How can a small helical protein grip a surface where oily side chains lie among charged ones? This site, on a bacterial Rrf2 family transcriptional regulator, mixes tyrosines, leucines and a proline with lysines, an arginine and acidic residues, so a binder must bury carbon without stranding charge. Every structure and outcome here is a computed prediction, and nothing is measured.

The target: MFRLSKAAEYSIRGLLQLTIMEGKGPQDIDAISKAQDVPKAYLSKLFQQLAKKGFIKSARGPVGGFVLSKSPLDITVLEVVEAMEGPVFMNVCLIREGYCNRDTTCPVHDVWGEAQKGFLDVLKSCNFSELAKSGKRKAAKEVVVE

The starting binder, our first working design: DRAEELKELIFKLGMEILDFADENGLETKKTEEIINKYGEAAEKMDSELELIALYKEVEAYFEKVKREAQ

Predicted complex (target, then binder):
């Protein structure tokens, strides 16, 4: 069953924190690690990858830290997932046409195709600006959620 | 640089352990703490021999996690 990797999960949390703190100065790895409960050593490595892929950049100056390299309105959840995991497939029969001999006659193949499209469309429609706003609203409402 | 390559391998193995634990329904908070300590240790090392030894420790930990999943 498809599951988001920890690399993708931690990367989303890191970018979310930078979105939340936009306009409040660069954020260092320790601050992001504490705020989002991400292992510090691993967040550091993931941020090197995210910088290479154009999502974040190091701040200039002796203190350092990180900022987003583009507007959080222009970063979708799908882009981050694909950057960290590569293309997403709900089932192996969707990797390419003809991967499974039964693709043309299997009714379940069509179901997987529709499910994948729906999944990708949701992630594509979700940008980090809206994600940060949603998170703020949830935190205000759900005091007992663990 | 050979040391940096080994640090990258240790990072990748730690993420693999976390994904395995999560996929198998194991509690991941303890695993996160352990792999973070390995990651912090790796970043302090410059010796290829120390990093190889650390990698083997992380592999041994993975075998322990696999047994816990059974």

Problem. Binder Glu23 rests against target Arg3. What is the verdict on p.Glu23Gln?

Solution. Neutral, by prediction, so we keep the starting design. Gln23 only grazes the arginine, suggesting that this charge contributes little.

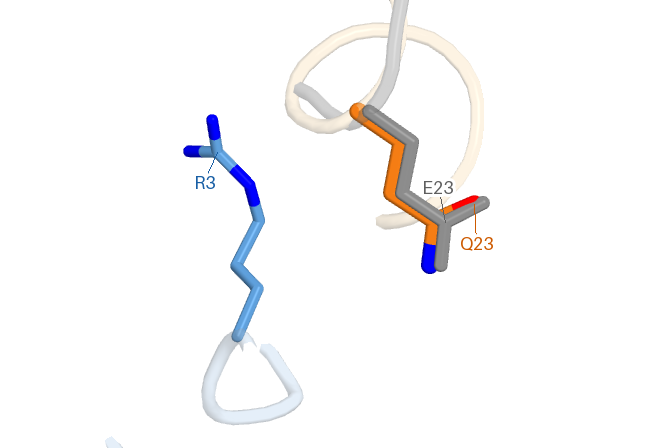
The p.Glu23Gln mutation beside target Arg3, with the old side chain gray, the new one orange and target residues blue. Only one of the repeated predictions is pictured each time, with dashes for its possible hydrogen bonds; the discussion ignores those that don't recur across predictions.

Problem. Binder Glu4 brushes target Lys45. How would p.Glu4Ala change engagement?

Solution. Predicted engagement is essentially unchanged, and we leave the mutation aside. Ala4 has no lasting contact, so the glutamate is probably peripheral.

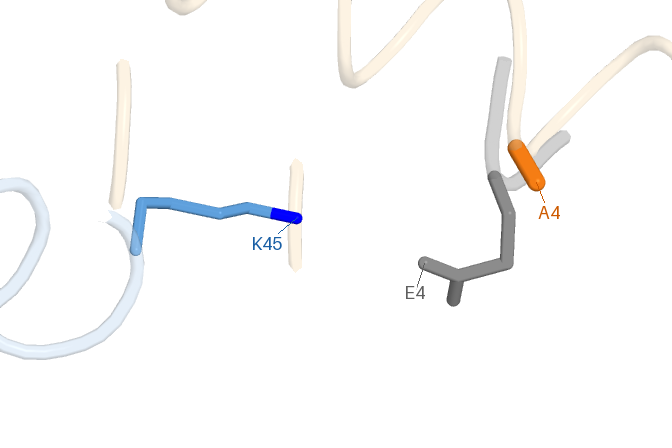
The p.Glu4Ala mutation with target Lys45.

Problem. Binder Asn36 lies against target Pro39 and hydrogen-bonds to the backbone of target Lys40 and Ala41. How does binding compare after p.Asn36Tyr?

Solution. It is predicted to be far worse, and no reliable bound arrangement emerges. A bulky ring probably cannot replace a small amide fitted against backbone.

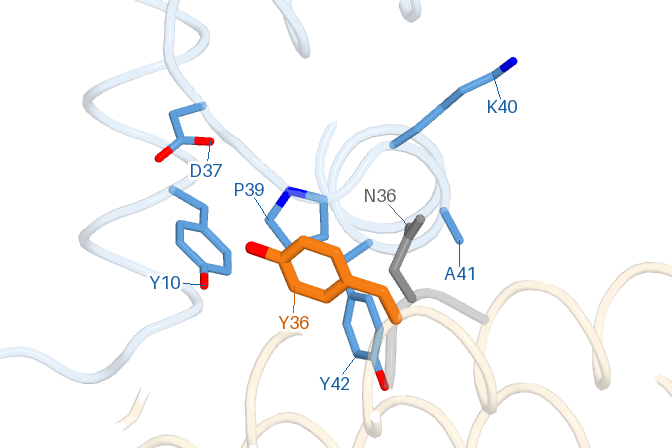
The p.Asn36Tyr mutation with target Tyr10, Asp37 and Pro39 through Tyr42.

Problem. Binder Met15 contacts target Lys6, Ala7, Tyr10 and Tyr42. Binder Glu23 meets target Arg3, binder Glu43 pairs with target Lys45, and binder Glu68 is outside the interface. What is the verdict on p.Met15Leu/p.Glu23Gln/p.Glu43Asp/p.Glu68Met?

Solution. Beneficial, by prediction, and all four enter the working design. Leu15 retains target Ala7 and Tyr42, Asp43 keeps the salt bridge, Gln23 skims target Arg3, and Met68 stays clear. These contacts do not explain the gain, and no single mutation can claim it.

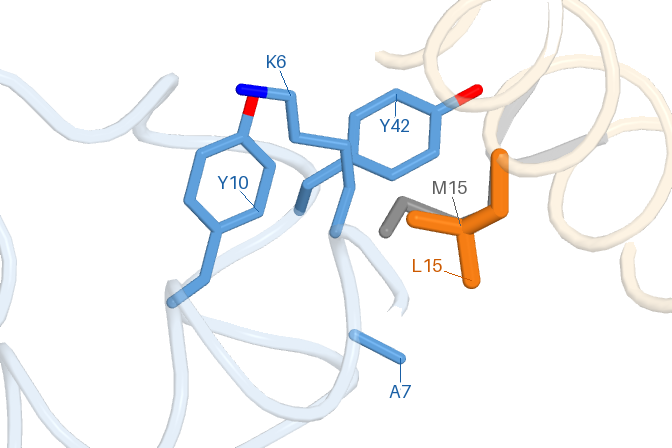
The p.Met15Leu mutation with target Lys6, Ala7, Tyr10 and Tyr42.

Problem. Binder Phe11 nestles against target Tyr42, Lys45 and Leu46. How would p.Phe11Val change engagement?

Solution. It greatly weakens predicted engagement. Val11 no longer reaches target Leu46, and binder Leu15 trades target Ala7 for Tyr10. Valine seems too small to fill the ring's space.

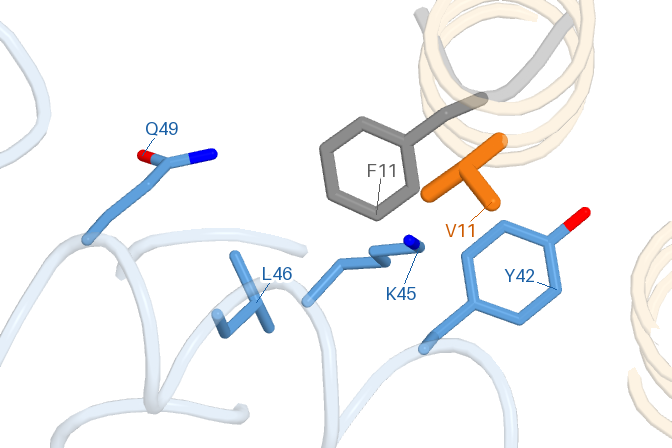
The p.Phe11Val mutation with target Tyr42, Lys45, Leu46 and Gln49.

Problem. Binder Glu8 pairs with target Lys45, and binder Asp22 with target Arg3 and Lys6. Binder Leu15 and Ile35 touch target Tyr42, the leucine also meeting target Ala7. How does binding compare after p.Glu8Asp/p.Leu15Arg/p.Asp22Glu/p.Ile35Val?

Solution. Predicted binding is much worse, with no dependable placement. Arginine in an oily patch is a plausible cause, but the mutations cannot be separated here.

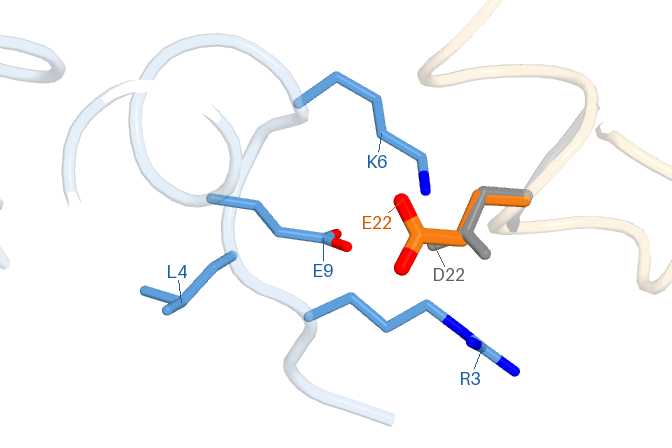
The p.Asp22Glu mutation, with the variant laid onto the earlier design's pose, beside target Arg3, Leu4, Lys6 and Glu9.

Problem. Binder Asp22 forms salt bridges with target Arg3 and Lys6. What is the verdict on p.Asp22Glu alone?

Solution. Detrimental, by prediction. Glu22 holds target Lys6 but loses Arg3 and approaches target Glu9. The extra methylene apparently misplaces an otherwise suitable charge.

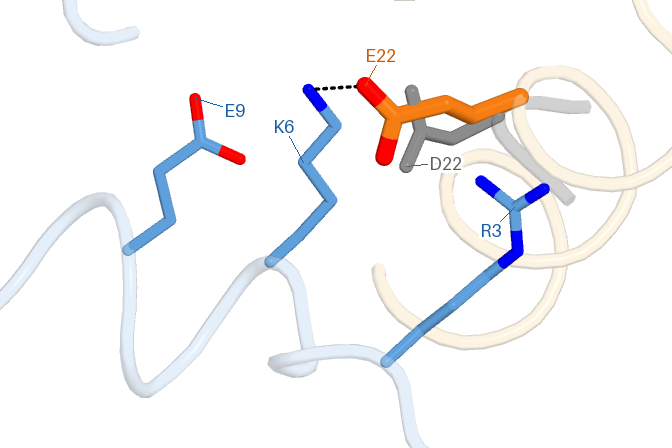
The p.Asp22Glu mutation with target Arg3, Lys6 and Glu9.

Problem. Binder Ile35 leans on target Tyr42. How would p.Ile35Leu change engagement?

Solution. It strengthens predicted engagement and joins the working design. Leu35 touches the same tyrosine, so contacts alone give no explanation. Leucine may fit the ring better, or suit the helix better than β-branched isoleucine does.

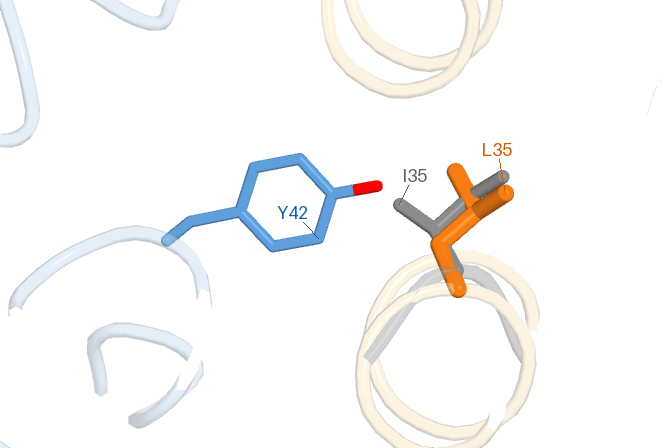
The p.Ile35Leu mutation with target Tyr42.

Problem. Binder Asp19 meets target Ser5 and hydrogen-bonds to the backbone of target Lys6, while binder Asn36 holds the target's Pro39 to Ala41 stretch. Binder Gln23 and Asp43 now only graze target Arg3 and Lys45, respectively. How does binding compare after p.Asp19Ala/p.Gln23Ile/p.Asn36His/p.Asp43Glu?

Solution. It is predicted to be far worse, and the complex is uncertain. Disturbing both backbone-binding residues may be responsible, though neither mutation is isolated.

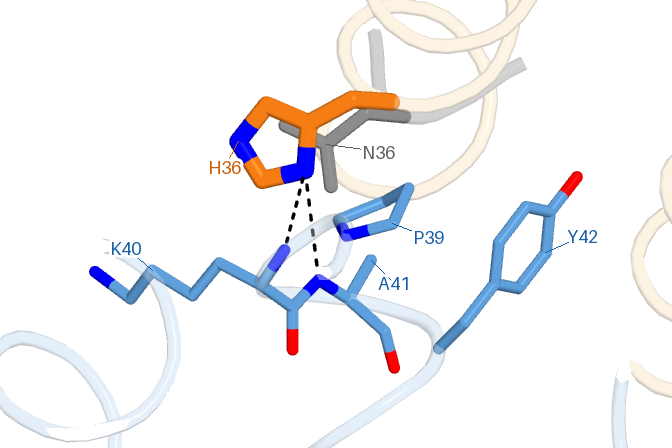
The p.Asn36His mutation with target Pro39, Lys40, Ala41 and Tyr42.

Problem. Binder Glu40 lightly touches target Lys40 and Ala41. What is the verdict on p.Glu40Arg?

Solution. The prediction is detrimental. Binder Arg40 brushes only the alanine. Reversing the charge near a target lysine probably turns mild attraction into repulsion.

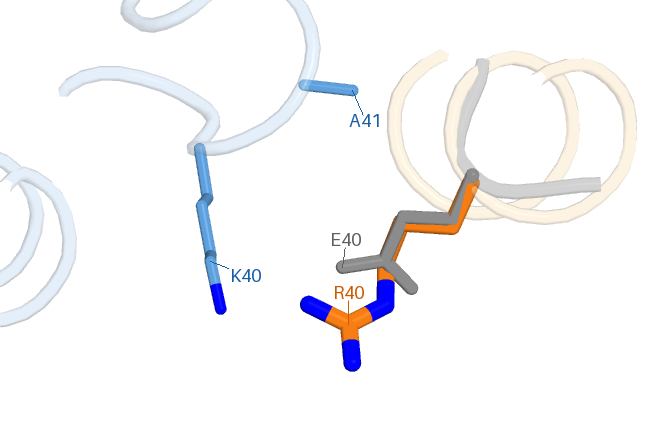
The binder's p.Glu40Arg mutation with target Lys40 and Ala41.

Problem. Binder Leu18 lies against target Lys6 and Tyr10. Binder Gln23 and Gly39 skim target Arg3 and Ala41, respectively, and binder Asp46 has no stable partner. How would p.Leu18Arg/p.Gln23Glu/p.Gly39Val/p.Asp46Glu change engagement?

Solution. Predicted engagement falls sharply, leaving no trustworthy arrangement. Arg18 could repel the target's lysine and Val39 could crowd the interface, but we cannot apportion blame.

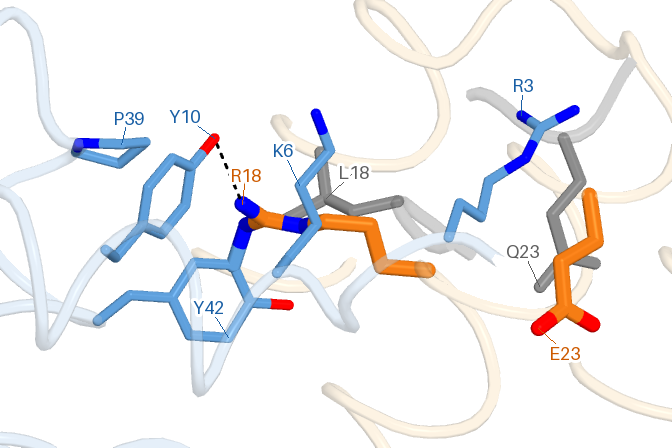
The p.Leu18Arg/p.Gln23Glu mutations with target Arg3, Lys6, Tyr10, Pro39 and Tyr42.

Problem. Binder Phe11 covers target Tyr42, Lys45 and Leu46, and binder Asp22 pairs with target Arg3 and Lys6. Binder Asn36 holds target Pro39 to Ala41, while binder Glu4 is free. How does binding compare after p.Glu4Asp/p.Phe11Met/p.Asp22Val/p.Asn36Gln?

Solution. Predicted binding is much worse, and the binder's position is unresolved. A ring, a charge and an amide's reach all change together, and any could matter.

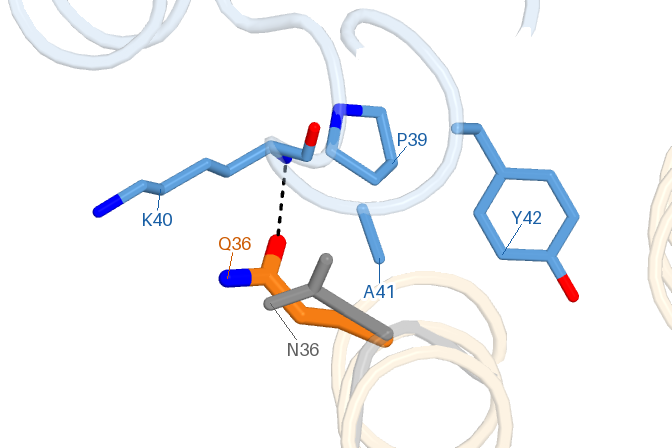
The p.Asn36Gln mutation with target Pro39, Lys40, Ala41 and Tyr42.

Problem. Binder Gly14 makes slight contact with target Tyr42. What is the verdict on p.Gly14Ala?

Solution. Strongly detrimental, by prediction. Ala14 presses on the tyrosine, binder Leu35 gains a backbone hydrogen bond to it, and binder Leu15 loses target Ala7. New contacts need not help: glycine probably leaves room that the ring needs.

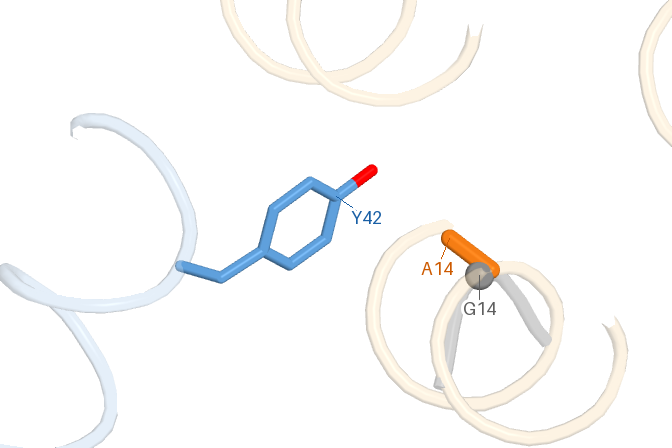
The p.Gly14Ala mutation with target Tyr42.

Problem. Binder Asp22 pairs with target Arg3 and Lys6, and binder Glu32 hydrogen-bonds to target Tyr10 while touching target Pro39, near target Asp37. Binder Gly39 and Asp43 graze target Ala41 and Lys45, respectively. How would p.Asp22Ser/p.Glu32Ala/p.Gly39Ser/p.Asp43Leu change engagement?

Solution. It greatly weakens predicted engagement. Ser22 and Ala32 keep only faint contacts, and Leu43 has no lasting one. Ser39 hydrogen-bonds to target Tyr42, which apparently cannot offset the combined loss of three carboxylates.

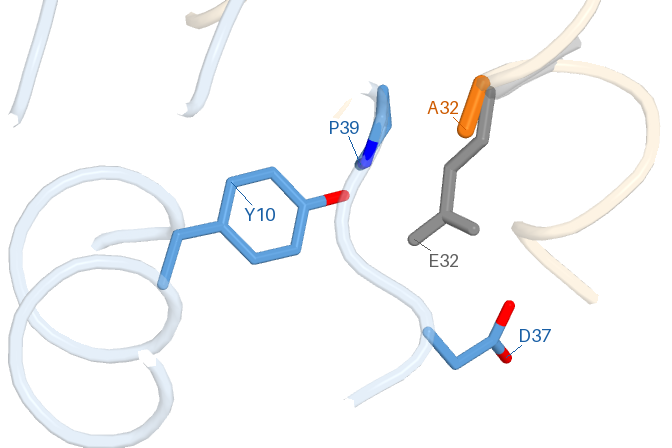
The p.Glu32Ala mutation with target Tyr10, Asp37 and Pro39.

Problem. Binder Thr28 only just reaches target Lys6. How does binding compare after p.Thr28Met?

Solution. It is predicted to be better, and we carry Met28 forward. The methionine lies against the lysine, and binder Leu18 gains target Tyr42. Binder Asp19 stops packing on target Lys6, and binder Asp22 loses that salt bridge and nears target Glu9. Added nonpolar packing, perhaps along the lysine's carbon chain, seems to outweigh these costs.

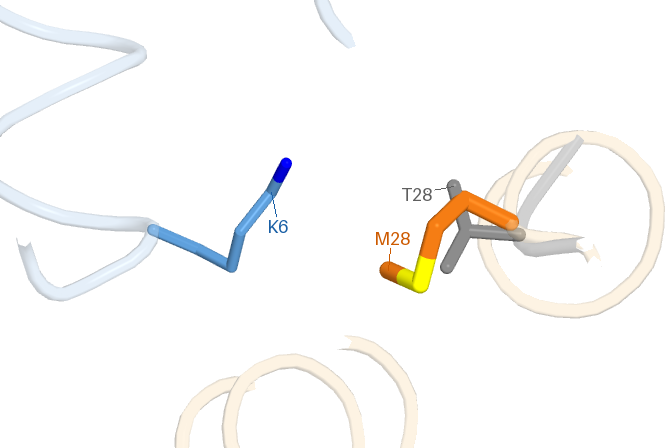
The p.Thr28Met mutation with target Lys6.

Problem. Binder Leu18 now contacts target Lys6, Tyr10 and Tyr42. What is the verdict on p.Leu18Lys?

Solution. Severely detrimental, by prediction, with no credible bound structure. The mutation probably buries a positive charge among rings and beside another lysine.

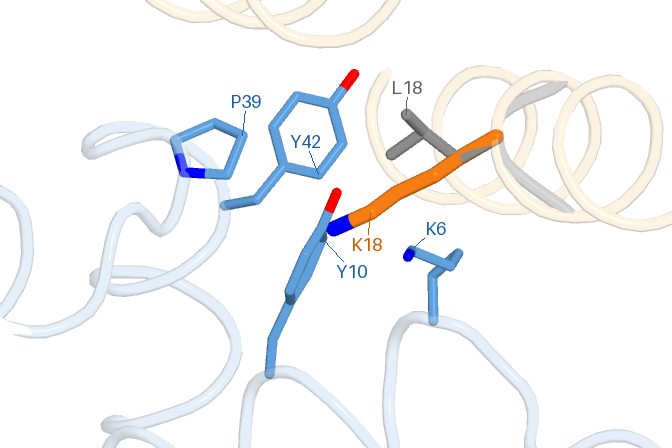
The p.Leu18Lys mutation, with the variant laid onto the earlier design's pose, beside target Lys6, Tyr10, Pro39 and Tyr42.

Problem. Binder Leu15 sits against target Ala7 and Tyr42. How would p.Leu15Phe change engagement?

Solution. Predicted engagement stays about the same, so Leu15 remains. Phe15 adds target Leu46, but binder Phe11 gives up that residue and meets target Ala41. The packing seems redistributed without net gain.

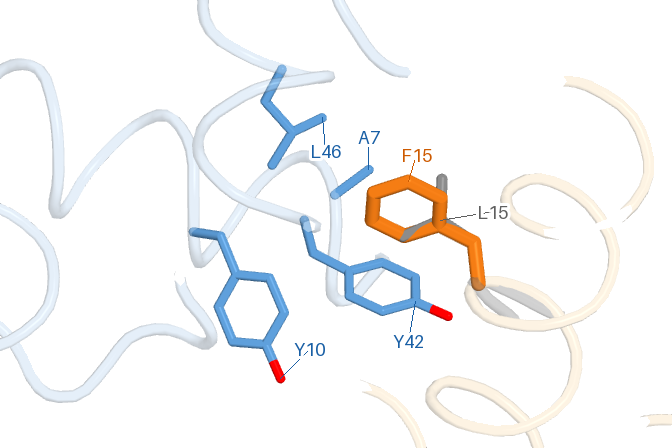
The p.Leu15Phe mutation with target Ala7, Tyr10, Tyr42 and Leu46.

Problem. Binder Glu32 hydrogen-bonds to target Tyr10 and rests on target Pro39. How does binding compare after p.Glu32Lys?

Solution. It is predicted to be worse. Lys32 pairs with target Asp37 and bonds to its backbone, but loses the tyrosine bond and approaches target Arg13. Binder Lys29 loses its own bridge to that aspartate. Binder Asp19 and Asp22 regain their interactions with target Lys6, while binder Met28 loses it and binder Leu18 leaves target Tyr10. The new salt bridge probably displaces more than it supplies.

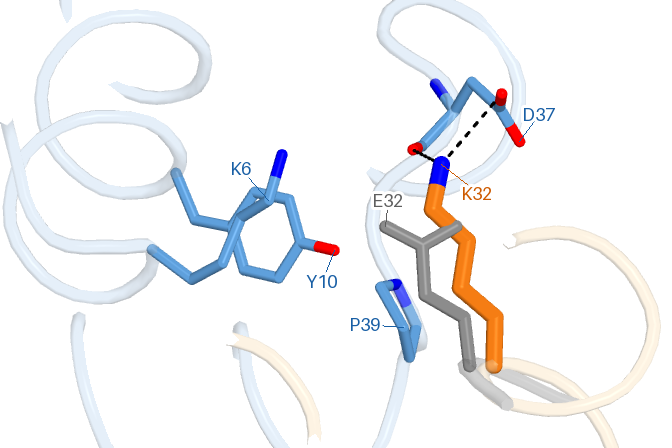
The p.Glu32Lys mutation with target Lys6, Tyr10, Asp37 and Pro39.

Problem. Binder Leu18 spans target Lys6, Tyr10 and Tyr42. What is the verdict on p.Leu18Val?

Solution. The prediction is strongly detrimental. Val18 loses both tyrosines, binder Met28 leaves target Lys6, and binder Asp43 loses its salt bridge to target Lys45. Together with the lysine result, this suggests that the position needs both reach and nonpolar character.

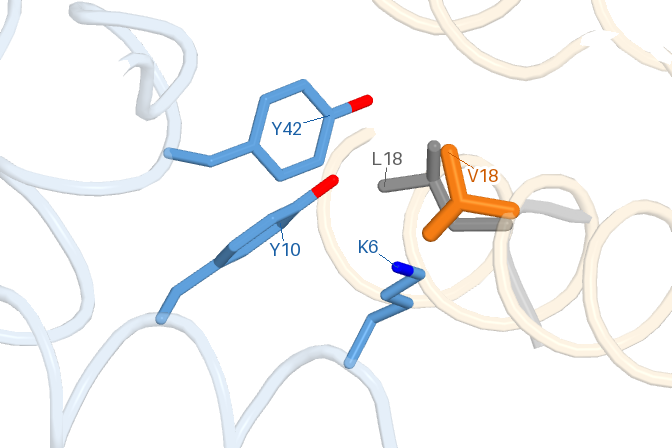
The p.Leu18Val mutation with target Lys6, Tyr10 and Tyr42.

The best design overall carries p.Met15Leu/p.Glu23Gln/p.Thr28Met/p.Ile35Leu/p.Glu43Asp/p.Glu68Met. It is predicted to bind far better than the start, with a confidently modelled interface.

Its sequence: DRAEELKELIFKLGLEILDFADQNGLEMKKTEEILNKYGEAADKMDSELELIALYKEVEAYFEKVKRMAQ

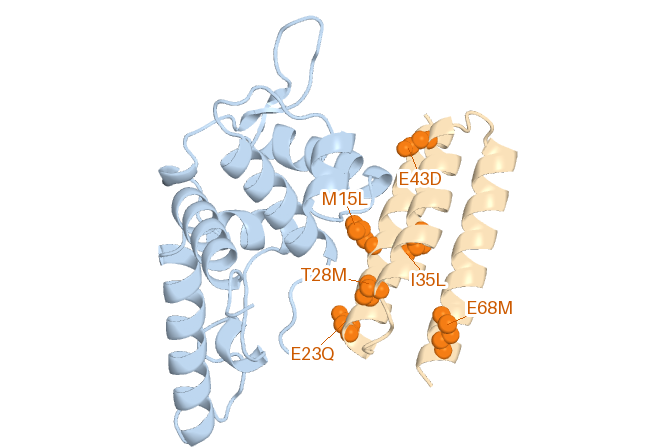
The whole final complex, with the target pale blue, the binder pale orange and side chains that differ from the start as orange spheres.

What, then, does this target want? The predictions favor a closely fitted nonpolar center around target Tyr42, built from binder Phe11, Leu15, Leu18 and Leu35, with binder Gly14 leaving room for the ring. Binder position 15 also accepts phenylalanine, and methionine at binder position 28 adds packing against target Lys6.

Around that center, they favor polar groups of suitable length and charge: binder Asp22 for target Arg3, binder Glu32 for target Tyr10, binder Asn36 for the backbone of target Lys40 and Ala41, and binder Glu40 for target Lys40. Binder Asp19, Lys29 and Asp43 also make modelled polar contacts, though none is tested alone.

The predictions count against shrinking binder Phe11 or Leu18, enlarging binder Gly14 or Asn36, lengthening binder Asp22, and placing positive charge at binder positions 18, 32 or 40.